An exposed strand edge poses a particular chemical problem: its backbone amides and carbonyls need hydrogen-bond partners, while the side chains nearby mix hydrocarbon with charge. A binder has to suit both at once. Here the edge belonged to a DUF4365 domain-containing protein from Gammaproteobacteria, and the binder was a 65-residue miniprotein. All structures and binding effects were computed rather than measured.

Target sequence: MDLILKGRGFTSGIRNPQLEIQLKCTAKNSGCSDYFSYQLPIKNYNDLRAENLLCPRYLFVLVVPKDTTGWLVHENDHMKVKHCCYWYSLSELQPTINTVKIPRKNLLTASSMLSLMELASQRGGAA

Starting binder sequence: GLSAEAAVYYLIYKALYALYKKKDKTVKVSWKNKNGEKQELIAKAKGSKDKDFETFRAQVKELFQ

Modelled complex:
């Protein structure tokens, strides 16, 4: 796993929840309005599908432009961050090939990241 | 104070930079939630020699050129 994310000050159960994250980055954004496809190496696919883990595991995919000059842009009344990061849990994945369909609704935001941490704090959120 | 959203994006940026530099790095951000209570996130980025990590690192490297 490329990242370990630890939380503190969470109160839903375990106060110091922890996530293990496989981080991937792509400049390709193929798919449809509901998802994009990512070809995941078999080792990562197996690691992310492992069961009976102490910490939940997630795939984070950063979708970036090939040219980095536009990925953080300040405007007059807001800031634009290009592009997006998406999360996915392979624990619910059907037996399929190593190409995963990552829902675009799984946008990684401060809110969704904190929700993943709260779920880990509850100890029932290894999804 | 620092908003949760700004803290999360700062954390992501610093973790990507650590992966690009192939160094183990710990990044810590703190904020106050809606109730005024302090919360923290600590990201530990691992330097990896995995073939899969080297492929990912090559992609991330392009972001810093």
């Amino acid at each position: 796993m490329d990242l370990i994310l630890k939380g503190r000050g969470f109160t839903s159960g375990i106060r110091n929840p922890q996530l293990e994250i496989q981080l991937k980055c792509t400049a390709k954004n193929s798919g449809c309005s509901d998802y994009f496809s990512y070809q995941l190496p078999i080792k990562n696919y197996n690691d992310l599908r492992a069961e009976n883990l102490l910490c939940p595991r997630y795939l984070f995919v950063l979708v970036v432009p090939k040219d980095t000059t536009g990925w953080l842009v300040h405007e007059n009344d807001h800031m634009k961050v290009k592009h997006c990061c998406y999360w996915y849990s392979l624990s619910e994945l059907q037996p399929t090939i190593n190409t995963v369909k990552i829902p675009r609704k799984n946008l990684l935001t401060a809110s969704s990241m904190l929700s993943l941490m709260e779920l880990a704090s509850q100890r029932g959120g290894a999804a | 104070g620092l908003s949760a959203e700004a803290a999360v994006y700062y954390l992501i940026y610093k973790a990507l930079y650590a992966l690009y530099k192939k160094k183990d790095k710990t990044v810590k951000v703190s904020w106050k939630n809606k109730n005024g209570e302090k919360q923290e996130l600590i990201a530990k980025a691992k330097g990896s020699k995995d073939k899969d990590f080297e492929t990912f690192r090559a992609q991330v490297k392009e972001l810093f050129q």

In the starting model, the binder's second strand paired with the target's backbone at Asp2, Ile4, Lys6 and Arg8. Its first helix lay against the target's Ala110 and Met113, and its second reached the target's Cys25. Each variant was made from the running best, initially this design, and compared with it. Mutated residues are always the binder's, and the residues they touch are the target's.

The first variant changed leucine 16 to tyrosine, glutamine 39 to tyrosine and aspartate 50 to glutamine. Leu16 had grazed Leu23 and Leu62, Gln39 had skimmed Arg8, Gly9 and Phe10, and Asp50 had no steady partner. With these mutations, the binder may well bind less avidly, by prediction, and they were dropped. No reliable pose emerged, so contacts could not explain the loss.

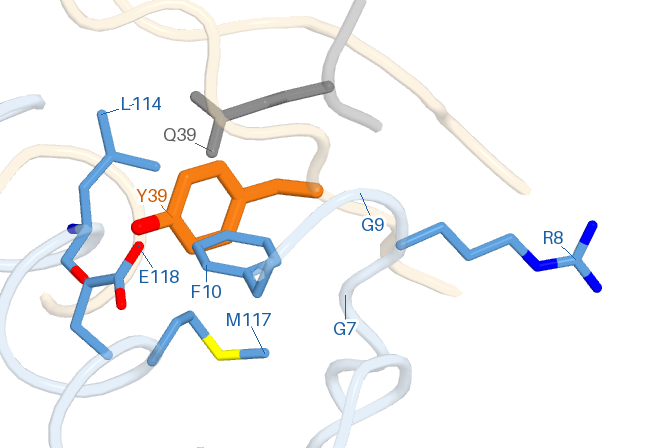
Glutamine 39 to tyrosine, laid onto the earlier pose near the target's Arg8, Gly9 and Phe10, with the old side chain gray, the new one orange and target residues blue. Each close-up shows one of several predicted models, with close polar atoms joined by dashes; the text follows the consensus of the predictions, so the two can differ.

Next came glutamate 62 to leucine, at a second-helix position without steady contact. The predicted verdict was neutral, and the running best stood. The leucine only brushed Leu72, probably burying too little surface to matter.

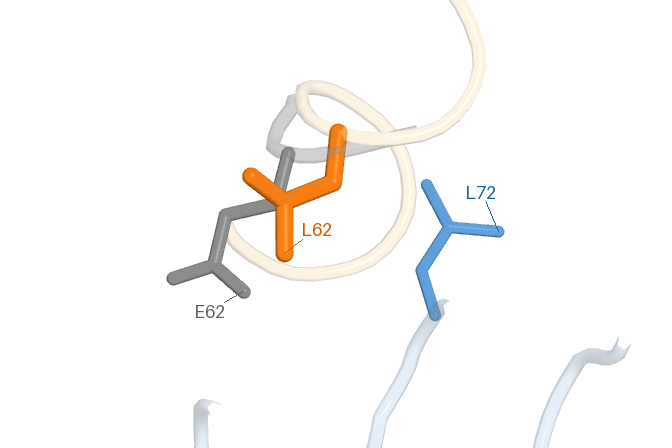
Glutamate 62 to leucine beside the target's Leu72, with the old binder laid onto the new pose.

Glutamate 5 to methionine was paired with glutamine 59 to glutamate. Glu5 had rested on Ala110, while Gln59 had no consistent partner. One would expect this variant to bind more weakly than the running best, and it was set aside. Its placement was too uncertain to suggest a cause.

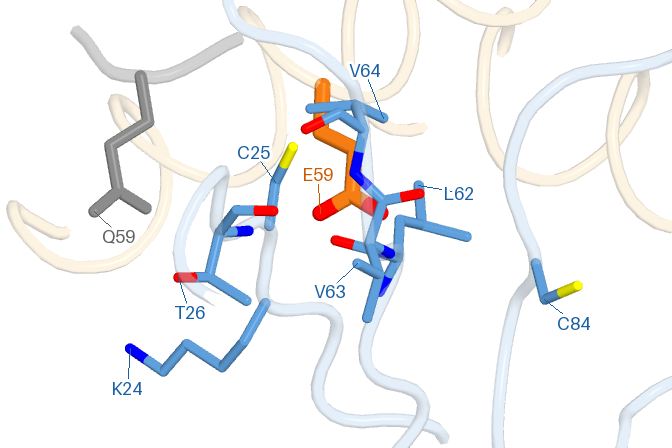
Glutamine 59 to glutamate, laid onto the earlier pose near the target's Cys25, Thr26 and Val64.

On the pairing strand, leucine 41 to isoleucine accompanied lysine 44 to glutamate. Leu41 had packed against Leu5 and Met117; Lys44 had bonded to the backbone of Ile4, with its positive charge close to Lys6. The modelled binder may well bind more avidly with this pair, which became the running best. Ile41 added Met113 to its contacts, and Glu44 kept the backbone bond while forming a salt bridge with Lys6. Turning repulsion into attraction plausibly helped, as might isoleucine's preference for strands, but the two were not separated.

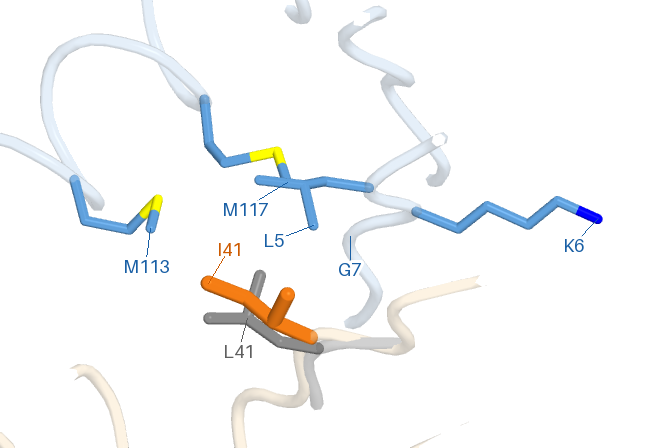
Leucine 41 to isoleucine among the target's Leu5, Met113 and Met117.

The next variant combined leucine 16 to alanine with phenylalanine 56 to tyrosine. Leu16 now lay against Leu23 and Leu62, and Phe56 against Cys25 and Trp71. The computed verdict was a gain, and both were kept. Ala16 scarcely reached its former partners and Tyr56 retained only Trp71, but the binder's Phe53 settled onto Lys24 and Cys25, and its Tyr9 onto Leu108. The benefit may have come from this wider repacking.

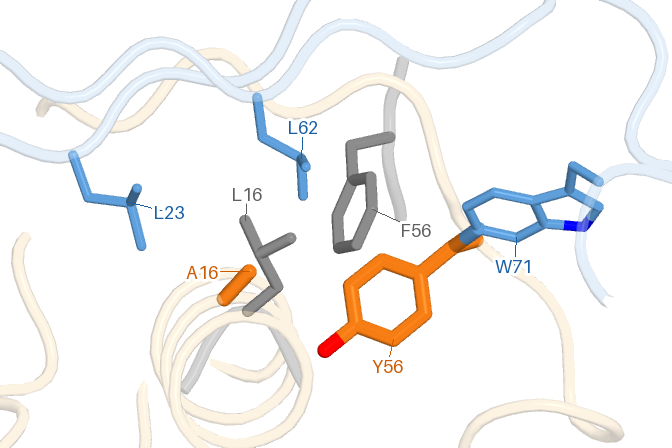
Phenylalanine 56 to tyrosine and leucine 16 to alanine near the target's Leu23, Leu62 and Trp71, with the old binder laid onto the new pose.

Glutamate 5 to glutamine, alanine 45 to glycine and glutamate 54 to leucine followed together. Glu5 had touched Thr109 and hydrogen-bonded to the backbone of Ala110, Ala45 had grazed Asp2 and Leu3, and Glu54 had no stable contact. One would expect far weaker binding, and the variant was discarded. It had no dependable pose. Glycine may have loosened the strand, or glutamine may have suited the Ala110 backbone less well, but neither idea was tested alone.

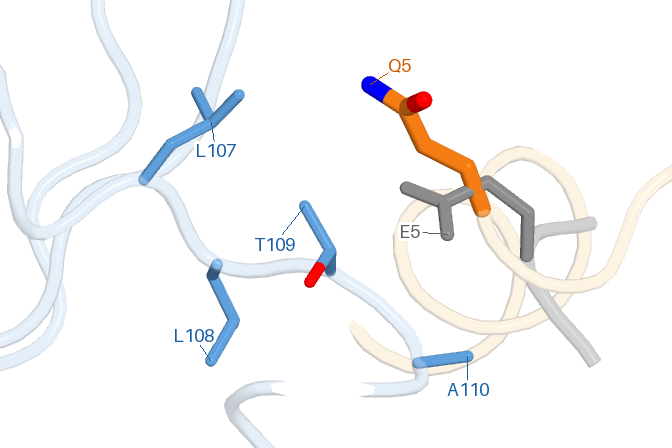
Glutamate 5 to glutamine near the target's Thr109 and Ala110.

Glutamate 44 to tyrosine came with lysine 46 to asparagine. Glu44 had bonded to the backbone of Ile4 and formed the salt bridge to Lys6, and Lys46 had bonded to the backbone of Asp2. So altered, the binder may well bind less avidly in the model, and the running best remained. Both backbone bonds survived, and Tyr44 lay across Ile4 and Lys6. That packing perhaps failed to repay the lost charge pair.

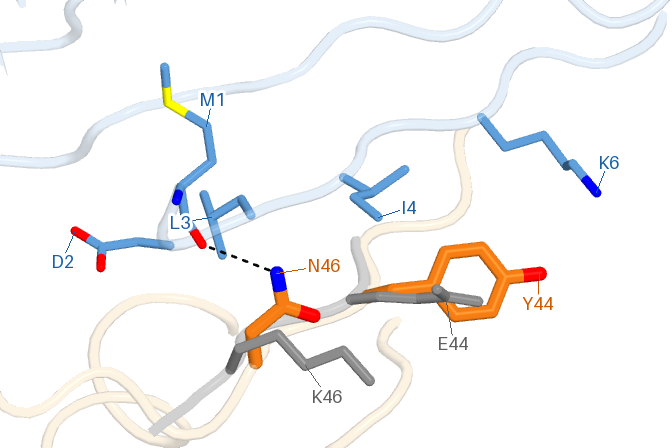
Glutamate 44 to tyrosine and lysine 46 to asparagine along the target's Asp2, Ile4 and Lys6.

Alanine 43 to isoleucine was tried alone, where the methyl group had just reached Leu3, Ile4 and Leu5. The predicted verdict was a loss, so alanine stayed. Ile43 did pack against Leu3 and Leu5, but the binder's first helix lost contacts with Leu3, Cys85 and Leu108. The added bulk probably displaced that helix: a new local contact can cost others farther away.

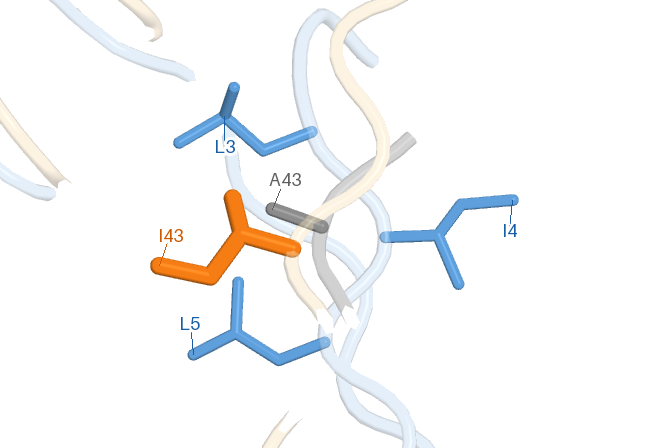
Alanine 43 to isoleucine beside the target's Leu3, Ile4 and Leu5.

Alanine 4 to threonine was also tried alone, at a first-helix position that lightly touched Ala110. One would expect this variant to bind more tightly, and it became the running best. Thr4 packed properly against Ala110, suggesting that a little more volume filled a gap, although contacts elsewhere also shifted.

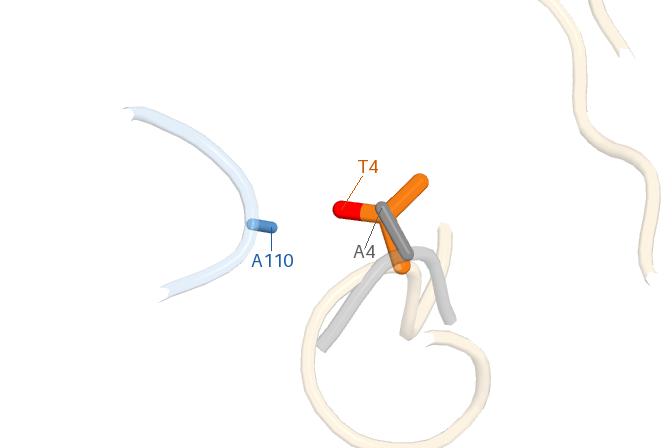
Alanine 4 to threonine beside the target's Ala110.

The following variant changed tyrosine 13 to lysine, leucine 19 to arginine and glutamate 62 to arginine. Tyr13 had packed on Leu62 and Val81 and bonded to the backbone of Lys82 and His83. Leu19 had touched Asp2 and Leu23, and Glu62 now touched Thr68. With all three, the binder may well bind more avidly, as computed, and they were carried forward. Lys13 held no steady contact. Arg19, however, formed a salt bridge with Asp2 and bonded to the backbone of Leu23, while Arg62 bonded to the backbone of Thr68 and lay against Trp71. The binder's Asp50 also paired with Lys24. Arginine's long reach and multiple hydrogen-bond donors plausibly suited both sites, though credit belongs to the set.

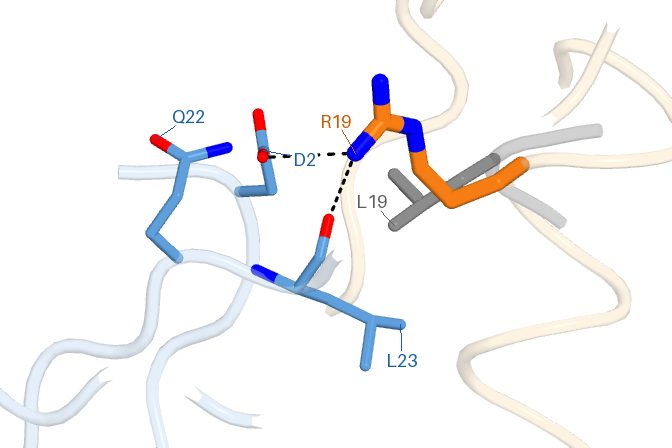
Leucine 19 to arginine near the target's Asp2, Gln22 and Leu23.

Alanine 45 to asparagine was combined with tyrosine 56 to asparagine. Ala45 had skimmed Asp2 and Leu3, and Tyr56 by now covered Cys25, Thr26 and Ala27. The modelled verdict was a large loss, and neither was kept. Asn45 touched as lightly as alanine had, but Asn56 had no steady partner. Removing the broad aromatic face was the likelier cause.

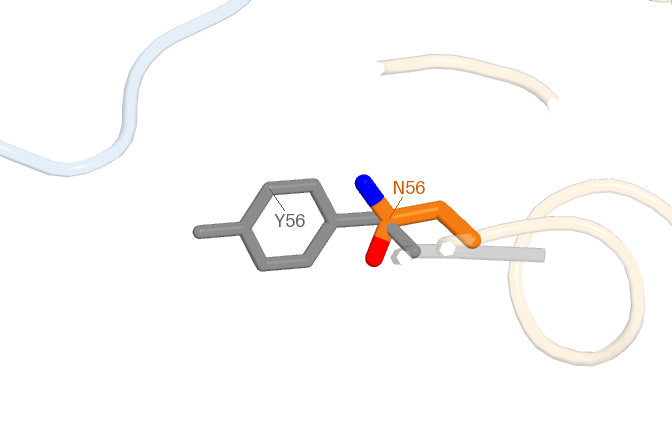
Tyrosine 56 to asparagine, with the old binder laid onto the new pose and no target residue close enough to draw.

Tyrosine 9 to leucine was then joined to aspartate 52 to glutamate. Tyr9 no longer had a steady contact, whereas Asp52 packed on Cys25 and hydrogen-bonded to Tyr38. One would expect much weaker binding, and the running best stood. Leu9 grazed Cys85, Glu52 kept Cys25 but lost Tyr38, and the pose shifted, costing the first helix contacts with Ala110 and Leu108. An extra methylene may have misplaced the carboxylate.

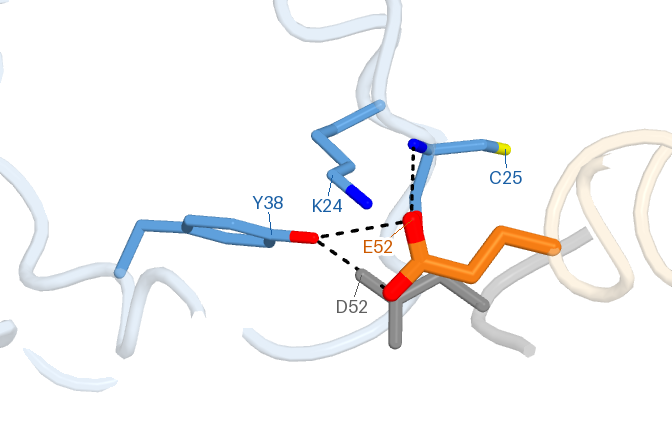
Aspartate 52 to glutamate near the target's Lys24, Cys25 and Tyr38.

Tyrosine 9 to leucine and aspartate 52 to glutamate were also tried with glutamine 39 to valine. Gln39 had bonded to the backbone of Gly9 and packed against Phe10. By prediction, this binder may well bind far less avidly, and it was dropped. Leu9 just reached His83, Glu52 again missed Tyr38, and Val39 kept only Phe10. Since the other two mutations had already fared badly together, valine's share was unclear.

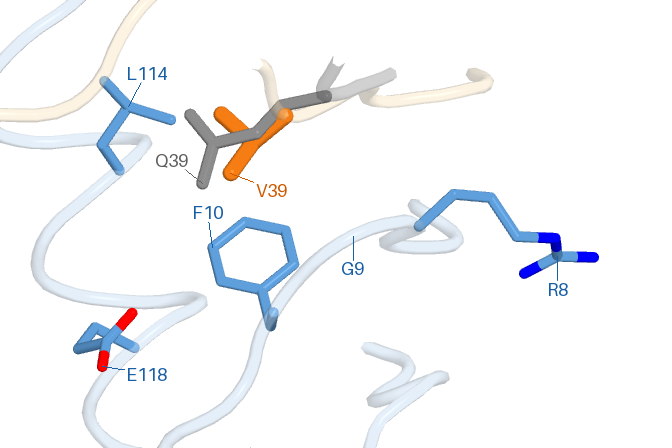
Glutamine 39 to valine near the target's Arg8, Gly9 and Phe10.

Another variant paired glutamine 39 to valine with lysine 32 to leucine. Gln39 had its Gly9 and Phe10 contacts, and Lys32 had no steady partner. The computed verdict was a large loss, leaving the running best unchanged. Leu32 also stayed clear of the target, while Val39 again lacked the Gly9 bond. Suspicion fell on the missing amide, although an effect of Leu32 on the binder's fold remained possible.

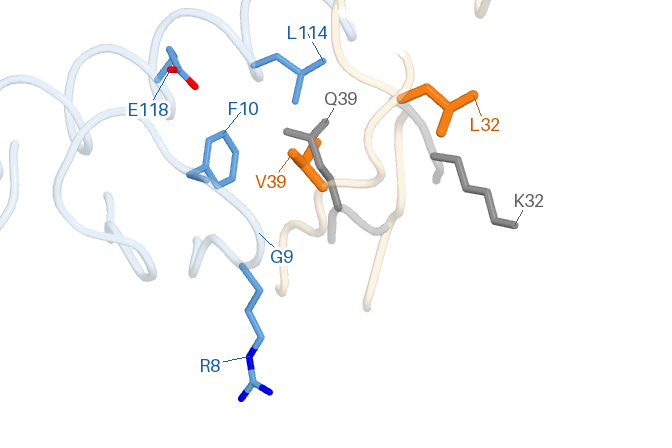
Glutamine 39 to valine and lysine 32 to leucine, with the target's Arg8, Gly9 and Phe10.

Arginine 19 to leucine came with arginine 62 to lysine. Arg19 had engaged Asp2 and Leu23, and Arg62 had engaged Thr68 and Trp71. One would expect far weaker binding, and both arginines stayed. Leu19 merely brushed Leu23, and Lys62 found no stable partner. Positive charge alone apparently could not reproduce the contacts of arginine's flat guanidinium group, though the lost Asp2 salt bridge may have mattered as much.

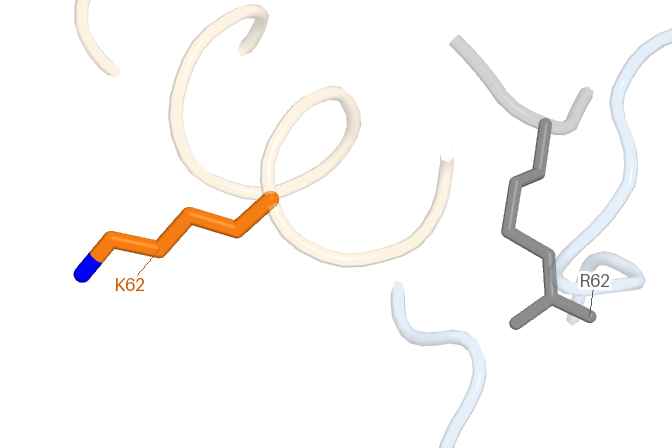
Arginine 62 to lysine, with the old binder laid onto the new pose and no target residue near enough to draw.

Lysine 46 to glutamate was paired with arginine 62 to glutamine. Lys46 had packed against Asp2 and bonded to its backbone, while Arg62 held Thr68 and Trp71. With these, the modelled binder may well bind much less avidly, and they were rejected. Glu46 kept the backbone bond but packed on Ile4 instead, Gln62 lost its partners, and the pose moved. Repulsion from Asp2 may have compounded the loss of arginine.

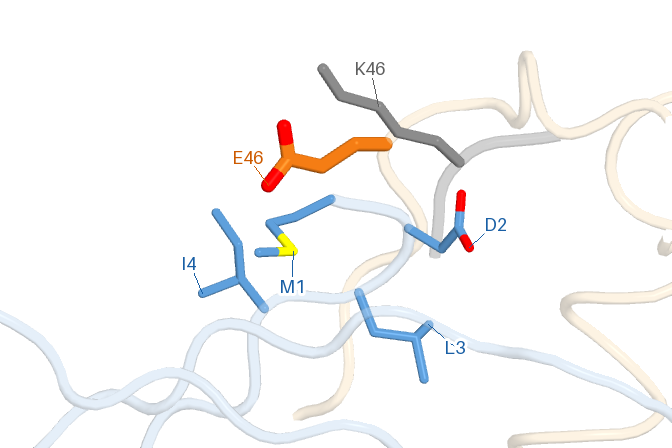
Lysine 46 to glutamate near the target's Asp2, Leu3 and Ile4.

Valine 8 to isoleucine, phenylalanine 53 to proline and arginine 62 to valine were made together. Val8 had touched Thr109, Ala110 and Met113; Phe53 had covered Leu23, Lys24 and Cys25; and Arg62 had held Thr68 and Trp71. The predicted verdict was a large loss, and none was kept. Ile8 lost Thr109, Pro53 had no steady contact, and Val62 retained only Trp71. Proline removed an aromatic face and may have distorted the helix, but the blame could not be apportioned.

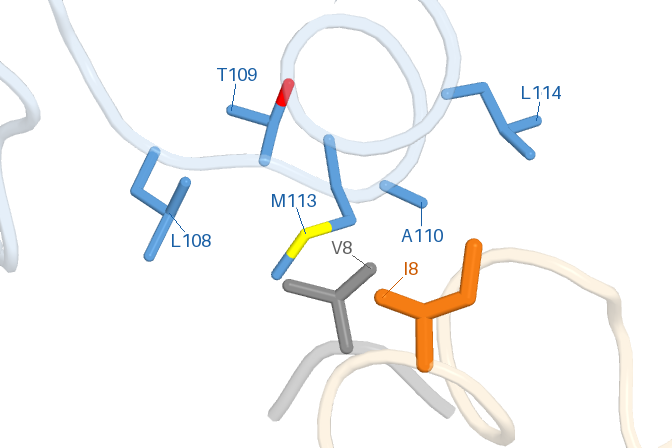
Valine 8 to isoleucine near the target's Thr109, Ala110 and Met113.

The best design overall carried Thr4, Lys13, Ala16, Arg19, Ile41, Glu44, Tyr56 and Arg62 as its mutations. It had a confidently modelled interface and was predicted to bind far better than the start.

Final binder sequence: GLSTEAAVYYLIKKAAYARYKKKDKTVKVSWKNKNGEKQEIIAEAKGSKDKDFETYRAQVKRLFQ

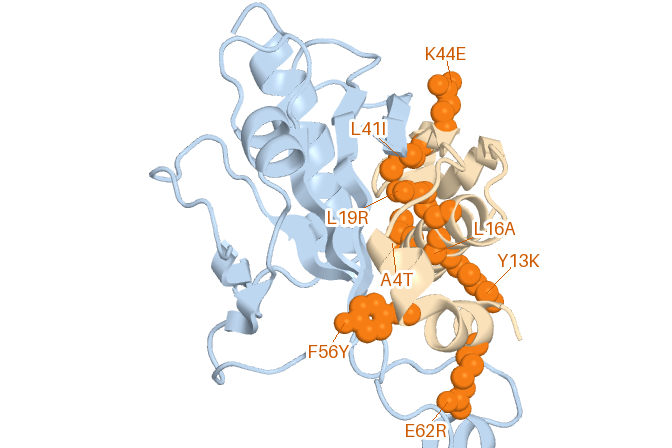
The final complex, with the target pale blue, the binder pale orange and side chains that differ from the start as orange spheres.

The predictions favored a binder whose positions 40, 42, 44 and 46 paired with the target's edge strand. Along it, they favored the binder's Glu44 opposite Lys6, Ile41 against Leu5, Met113 and Met117, and Gln39 bonded to Gly9. On the binder's first helix, compact Thr4 and Val8, together with Glu5, suited the surface around Ala110, while Ile12 met Phe60, Cys85 and Leu108, and Arg19 reached Asp2. On its second helix, the favored design had a short acid at 52 for Tyr38, aromatic rings at 53 and 56 around Cys25, and arginine at 62 for Thr68 and Trp71.

The predictions most directly disfavored extra bulk at binder position 43. With less certainty, because the mutations came in groups, they also argued against replacing Glu5, placing like charges opposite the target's Lys6 or Asp2, removing the rings at 53 and 56, and giving up the side-chain hydrogen bonds at 19, 39, 52 and 62.